# Mutations in a minibinder against a ketosteroid isomerase-related protein

The binder covered an extended, glycine-rich stretch near the target's C-terminus, a neighbouring hydrophobic patch and a separate short strand. The target was a ketosteroid isomerase-related protein from Actinomycetota, and the binder had 80 residues. All structures and binding effects were computed, not measured.

Target: MGEAREITDRLLDAYIAGDRDALVRLYATDAVAETPDAPRIEGGTAIADYLMAVRRAFPDAGRESTTRYESGDTAIDEGFFVGTHTEALITAEGLEVPPTGRSVRLRECNIVTVKDGMAVSHRQYFDQLDLMSQLGLVEPGGDTGSSRDAPSTDTSR

Starting binder: HPRPPRLRLYAVRLRKGDEEVVMVLIQLEDEEGRFSQGKVPFYEDTETEEVDVGNYRLRITARREGDRITFDVEMRRRPQ

The predicted pose of the binder on its target:
Amino acid sequence: MGEAREITDRLLDAYIAGDRDALVRLYATDAVAETPDAPRIEGGTAIADYLMAVRRAFPDAGRESTTRYESGDTAIDEGFFVGTHTEALITAEGLEVPPTGRSVRLRECNIVTVKDGMAVSHRQYFDQLDLMSQLGLVEPGGDTGSSRDAPSTDTSR
Amino acid sequence: HPRPPRLRLYAVRLRKGDEEVVMVLIQLEDEEGRFSQGKVPFYEDTETEEVDVGNYRLRITARREGDRITFDVEMRRRPQ
Repeated sequence: MGEAREITDRLLDAYIAGDRDALVRLYATDAVAETPDAPRIEGGTAIADYLMAVRRAFPDAGRESTTRYESGDTAIDEGFFVGTHTEALITAEGLEVPPTGRSVRLRECNIVTVKDGMAVSHRQYFDQLDLMSQLGLVEPGGDTGSSRDAPSTDTSR
Repeated sequence: HPRPPRLRLYAVRLRKGDEEVVMVLIQLEDEEGRFSQGKVPFYEDTETEEVDVGNYRLRITARREGDRITFDVEMRRRPQ
């Protein structure tokens, strides 16, 4: 088990424990994260704050890791994010997903690159449509097969 | 024959303060079966937005009637 695996495991544990101070210490000051919800988060403190906001929206958050890899300075964690959505979830753009009370089991992949004992890059992948569907927020849309067609999508309550 | 491109739109109602924001999620399958994704927010005073998804430019227009919102899409290939 190399350094990248060790740091990534501590990162994920700190996130689940809700330990912001540990997260700030584990990310480099100039670390960068990328997620479907927030395409670029610059700075270890900003990354920690983003993760704490997610944790706050899902107070019972947990992880079910299925596969762990390491290649050089990079660790990869495949698994599921699990939790119940009981507080507002705020995107990096400042948009709010009002609490739904719904539980999710969201497949995700985390790719963390480590330098000098700290995470410098963290890329997270998950299907944002899958998340919103599990939260019950997606209204059905139409399917179109034309480059010139103008499909209509009716969204009503 | 190459198949025509397929476009799927999904709407998600979000909030910014007391304002409702409708996020339009876009899935595009091109003529070669490649998938591209996009998203664009529609604030309450927003009528039209443009977004590039894959090799296409989409112009999306919101039409509002009470609580109902529908979207019309014009799609054209981007310049190469």

The binder's first strand made backbone hydrogen bonds to target Glu96 and Glu139. Binder Tyr10, Val12 and Leu14 lay against hydrophobic target residues, including Leu95, Leu129 and Met132, while binder Arg8, Arg13 and Lys39 formed salt bridges with target Asp143, Glu139 and Glu93, respectively. Each step mutated the best design so far, called the parent.

## 1. D72E

Binder Asp72, in strand 6, had no stable target contact. D72E was predicted to bind about as well as the parent and was not kept. The longer glutamate only grazed target Gly145 and Ser146, probably too lightly to matter.

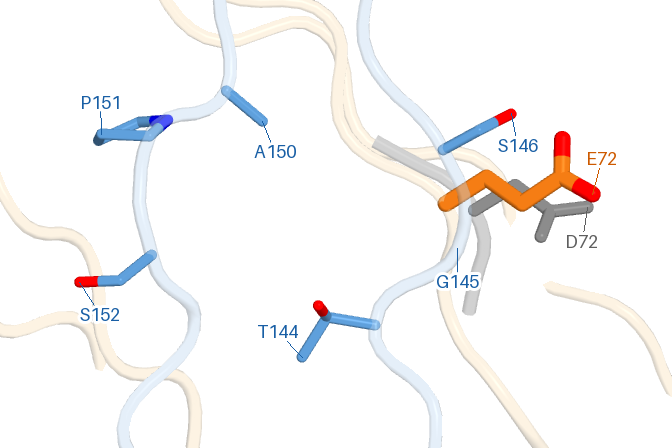
D72E near target Gly145 and Ser146, with the old side chain gray, the new one orange and target residues blue. Only one of the repeated predictions is pictured each time, with dashes for its possible hydrogen bonds; the text counts only contacts that most of the models share.

## 2. F71M

Neighbouring binder Phe71 also lacked a stable contact. The modelled affinity of F71M appeared unchanged, so the parent stood. The pose shifted, but the flexible methionine merely brushed target Thr153 and Thr155.

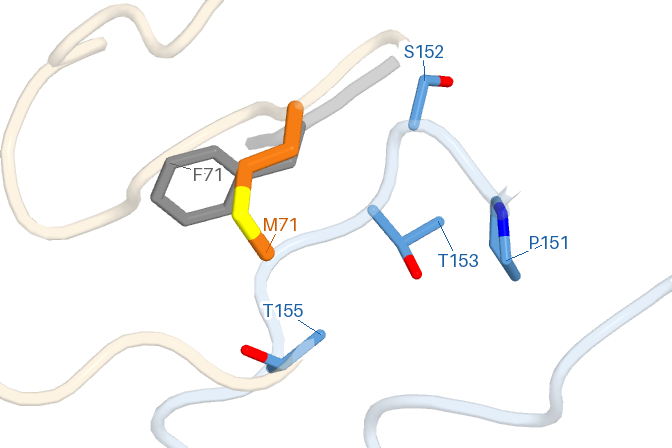
F71M with target Thr153 and Thr155.

## 3. A11Y

Binder Ala11, in strand 1, met target Glu139 through a backbone hydrogen bond. The prediction for A11Y was improved binding, and it became the parent.

Tyrosine retained that bond, added another to Glu139 and packed along target Glu139, Pro140 and Gly141. In the shifted pose, target Gly141 also gained a backbone bond with binder Leu9 and contact with binder Phe71. A large, uncharged side chain probably covered surface that alanine could not reach.

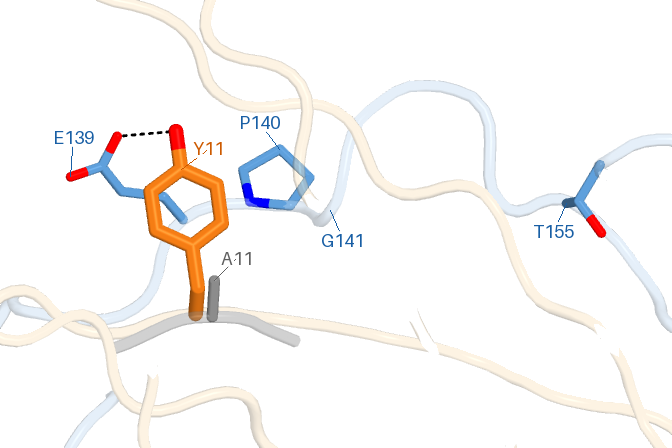
A11Y with target Glu139, Pro140 and Gly141.

## 4. Y11P+M75E

Binder Tyr11 held target Glu139 through Gly141, whereas binder Met75, in strand 6, only skimmed the target's tail. Against the parent, Y11P+M75E was expected to lose on binding, and it was discarded.

The pose moved, leaving Pro11 against target Ser146 and Glu75 grazing target Thr153. The former contacts of position 11 disappeared, as did the binder's Arg13 salt bridge and its Leu9 and Phe71 contacts with target Gly141. Proline lacks an amide hydrogen and plausibly broke the strand pairing, although neither mutation was tested alone.

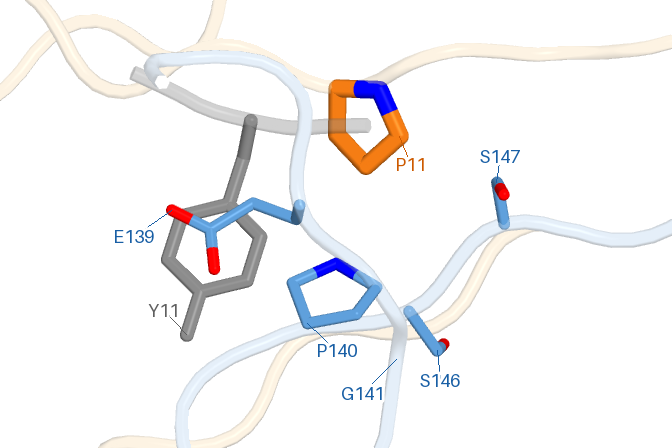
Y11P with target Glu139, Pro140, Gly141 and Ser146.

## 5. L9R

Binder Leu9, in strand 1, made a backbone bond to target Gly141. The affinity of L9R was estimated to be close to the parent's, and it was not adopted. Arginine preserved the bond in a shifted pose and added packing on Gly141, suggesting that the main chain mattered most here.

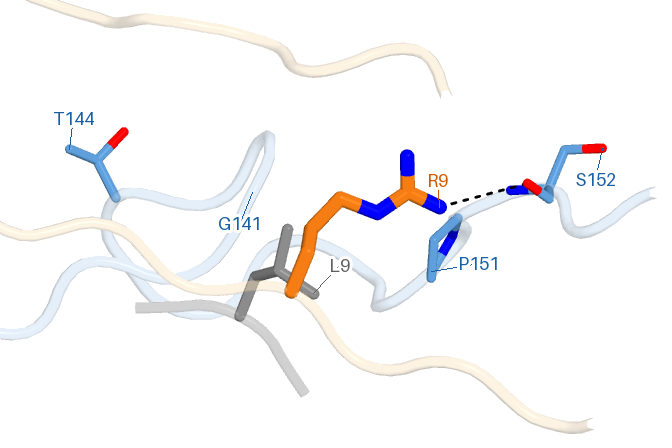
L9R with target Gly141 and Thr144.

## 6. L25F

Binder Leu25, in strand 2, just reached Leu129 on a target helix. L25F was predicted to bind better and became the parent. Phenylalanine settled against both Gln128 and Leu129 of the target, its broad ring probably filling space that leucine had left open.

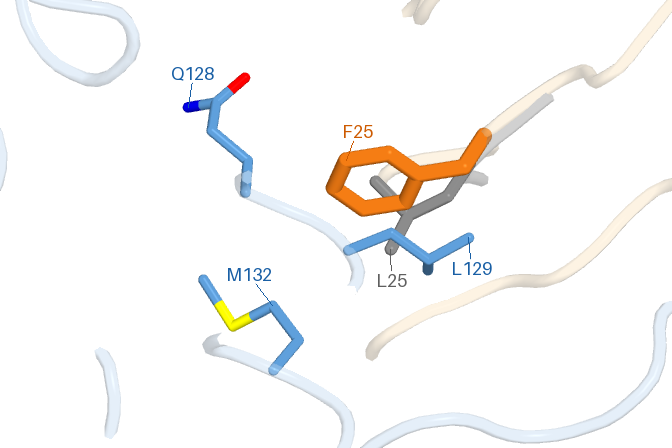
L25F with target Gln128, Leu129 and Met132.

## 7. Q27L

Further along strand 2, binder Gln27 lightly touched the same target leucine. The computed affinity of Q27L seemed to match the parent's, so it was set aside. The new leucine rested against target Leu129, a chemically suitable partner, and the contacts did not explain the lack of benefit.

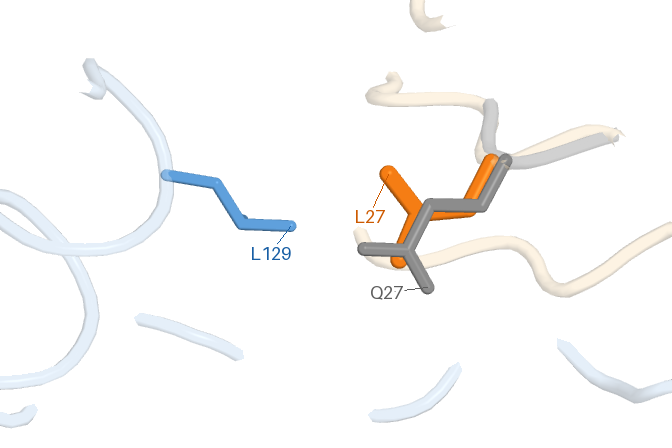
Q27L with target Leu129.

## 8. P4Q+Y11M

Binder Pro4, in a loop, grazed target Arg148, and binder Tyr11 lay along target Glu139 through Gly141. The modelled result for P4Q+Y11M was essentially unchanged binding, and the parent was retained.

Gln4 brushed target Ser146. Met11 kept the backbone bond and packing with target Glu139 but lost tyrosine's other contacts. A long, uncharged side chain may therefore suffice, though a compensating effect of P4Q could not be excluded.

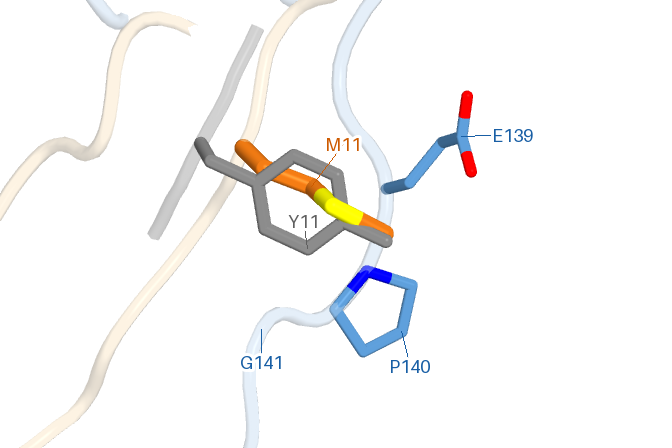
Y11M with target Glu139, Pro140 and Gly141.

## 9. T70S

Binder Thr70, in strand 6, made marginal contact with target Gly141. T70S likely tied with the parent on predicted binding and was dropped. Serine, a methyl group smaller, lost that contact, which had apparently contributed little.

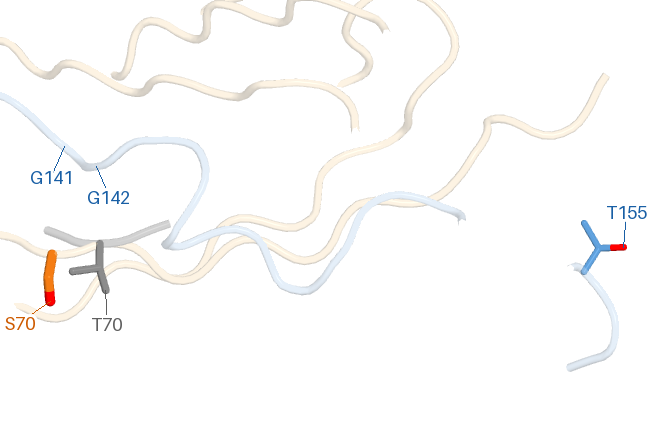
T70S near target Gly141 and Gly142.

## 10. Y11E

Binder Tyr11 both hydrogen-bonded to and packed against target Glu139. The affinity of Y11E was estimated to be lower than the parent's, so tyrosine stayed.

The backbone bond survived, but the new carboxylate sat close to that of target Glu139. Tyrosine's packing was gone, the pose shifted and binder Phe71 left target Gly141. Charge repulsion and lost packing probably both contributed.

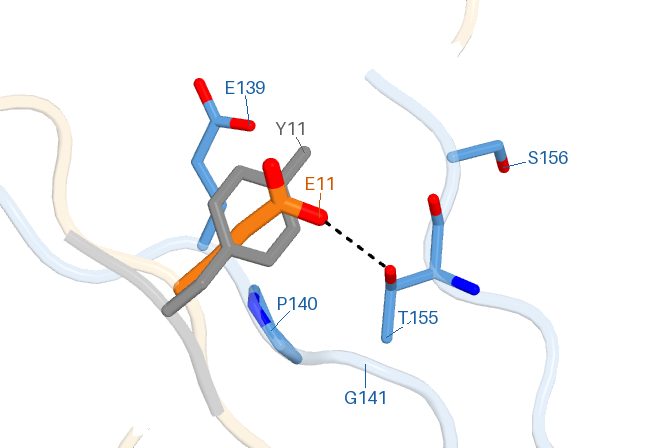
Y11E with target Glu139, Pro140 and Gly141.

## 11. L7A+P41Y

Binder Leu7, in strand 1, skimmed target Gly145 and Thr153, while binder Pro41, in strand 3, had no lasting contact. L7A+P41Y was predicted to bind better and became the parent.

In a shifted pose, Ala7 hydrogen-bonded through its backbone to target Thr144. Binder Val73 and Met75 also packed on that threonine, and binder Arg6 gained a salt bridge with target Asp143. On the target's other segment, Tyr41 hydrogen-bonded to Glu93 and packed on Leu95. The small alanine may have let the backbones approach, while tyrosine offered a hydroxyl to the acid and a ring to the leucine. Neither mutation could be credited separately.

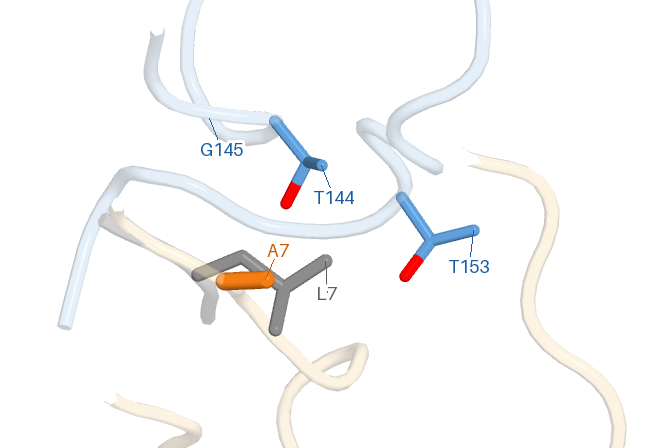
L7A with target Thr144, Gly145 and Thr153.

## 12. L28F

Binder Leu28, in strand 2, made no stable target contact. The modelled affinity of L28F appeared about the same, and it was not kept. Unlike the ring at position 25, this one found no target surface.

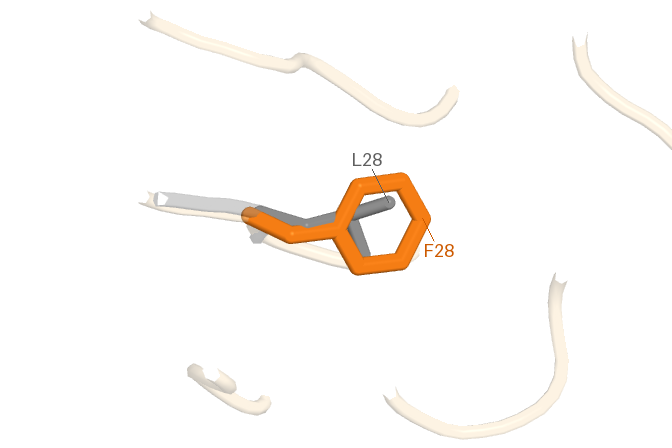
L28F, with no target residue close enough to be drawn.

## 13. E65D

Binder Glu65, in strand 5, lay away from the interface. The prediction for E65D was similar binding, so the parent remained. The shorter acid kept the charge and likewise did not reach the target.

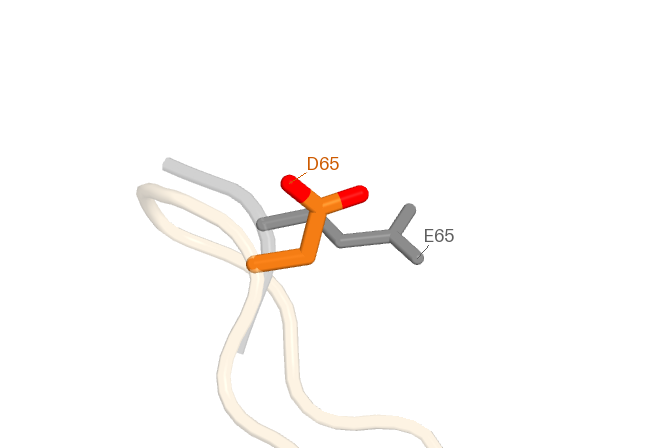
E65D, with no target residue near enough to show.

## 14. V22L

Binder Val22, in strand 2, did not engage the target. V22L was expected to tie with the parent and was not adopted. Leucine made no contact either, and binder Met75 lost its packing on target Thr144, suggesting that this contact was dispensable.

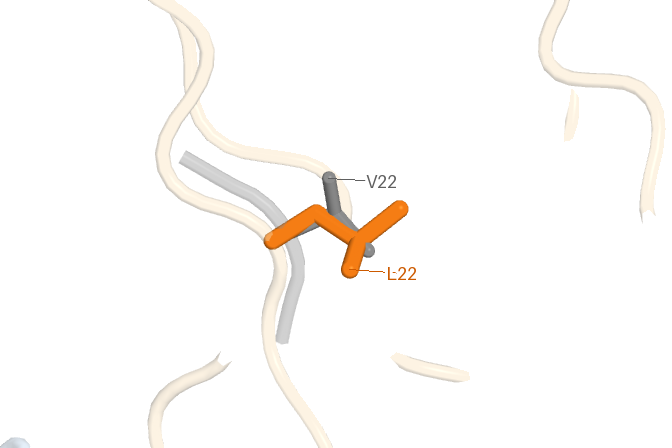
V22L, with no target residue within drawing range.

## 15. H1N

His1, at the binder's N-terminus, had no persistent contact. The affinity of H1N was estimated to be near the parent's, and histidine was retained. Asparagine also found no steady partner, consistent with a loose chain end.

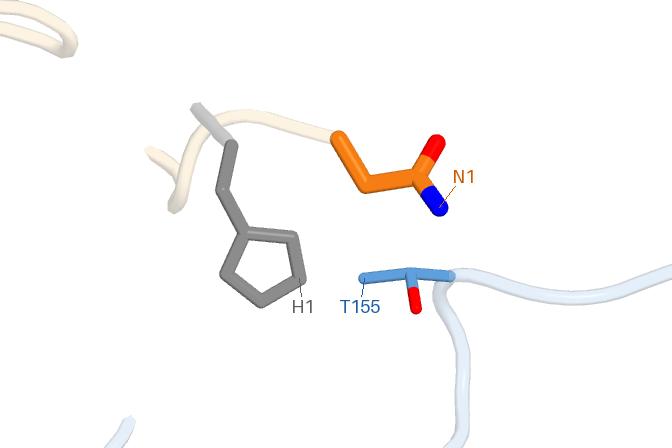
H1N near target Thr155, with the old binder overlaid on the new pose.

## 16. R15L

Binder Arg15, in strand 1, made a backbone bond to target Glu96. R15L was predicted to bind about equally well and was not carried forward. Leucine kept the bond and added packing on target Pro98, suggesting that this position did not need a positive charge.

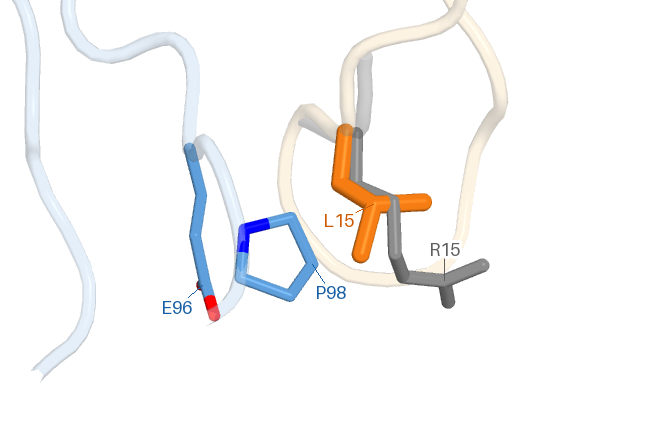
R15L with target Glu96 and Pro98.

## Final design and interface preferences

The best design carried L7A+A11Y+L25F+P41Y. It was predicted to bind far better than the starting design, with a confidently modelled interface.

Final binder: HPRPPRARLYYVRLRKGDEEVVMVFIQLEDEEGRFSQGKVYFYEDTETEEVDVGNYRLRITARREGDRITFDVEMRRRPQ

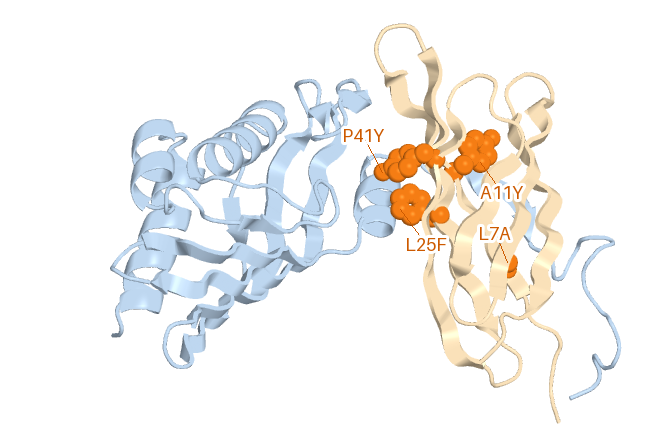
The final complex, with the target pale blue, the binder pale orange and side chains that differ from the start as orange spheres.

The predictions favored a binder strand paired with two target segments: positions 7, 9 and 11 along Glu139 through Thr144, and position 15 against Glu96. Positions 9 and 15 accepted either leucine or arginine. Position 11 favored a large, uncharged side chain, tyrosine or possibly methionine.

An aromatic ring was favored at binder position 25, where it joined Tyr10, Val12 and Met23 over the target's Gln128, Leu129, Met132, Leu137 and Val138. Alanine at 7 and tyrosine at 41 were favored as a pair, the latter joining binder Leu14, Lys16 and Val21 around target Leu95. Binder Arg6, Arg8 and Arg13 complemented target Asp143 and Glu139, although these arginines were never varied.

The predictions argued against a negative charge at position 11, facing target Glu139, and probably against proline there. Mutations that only brushed the target's tail or remained away from the interface offered no predicted gain.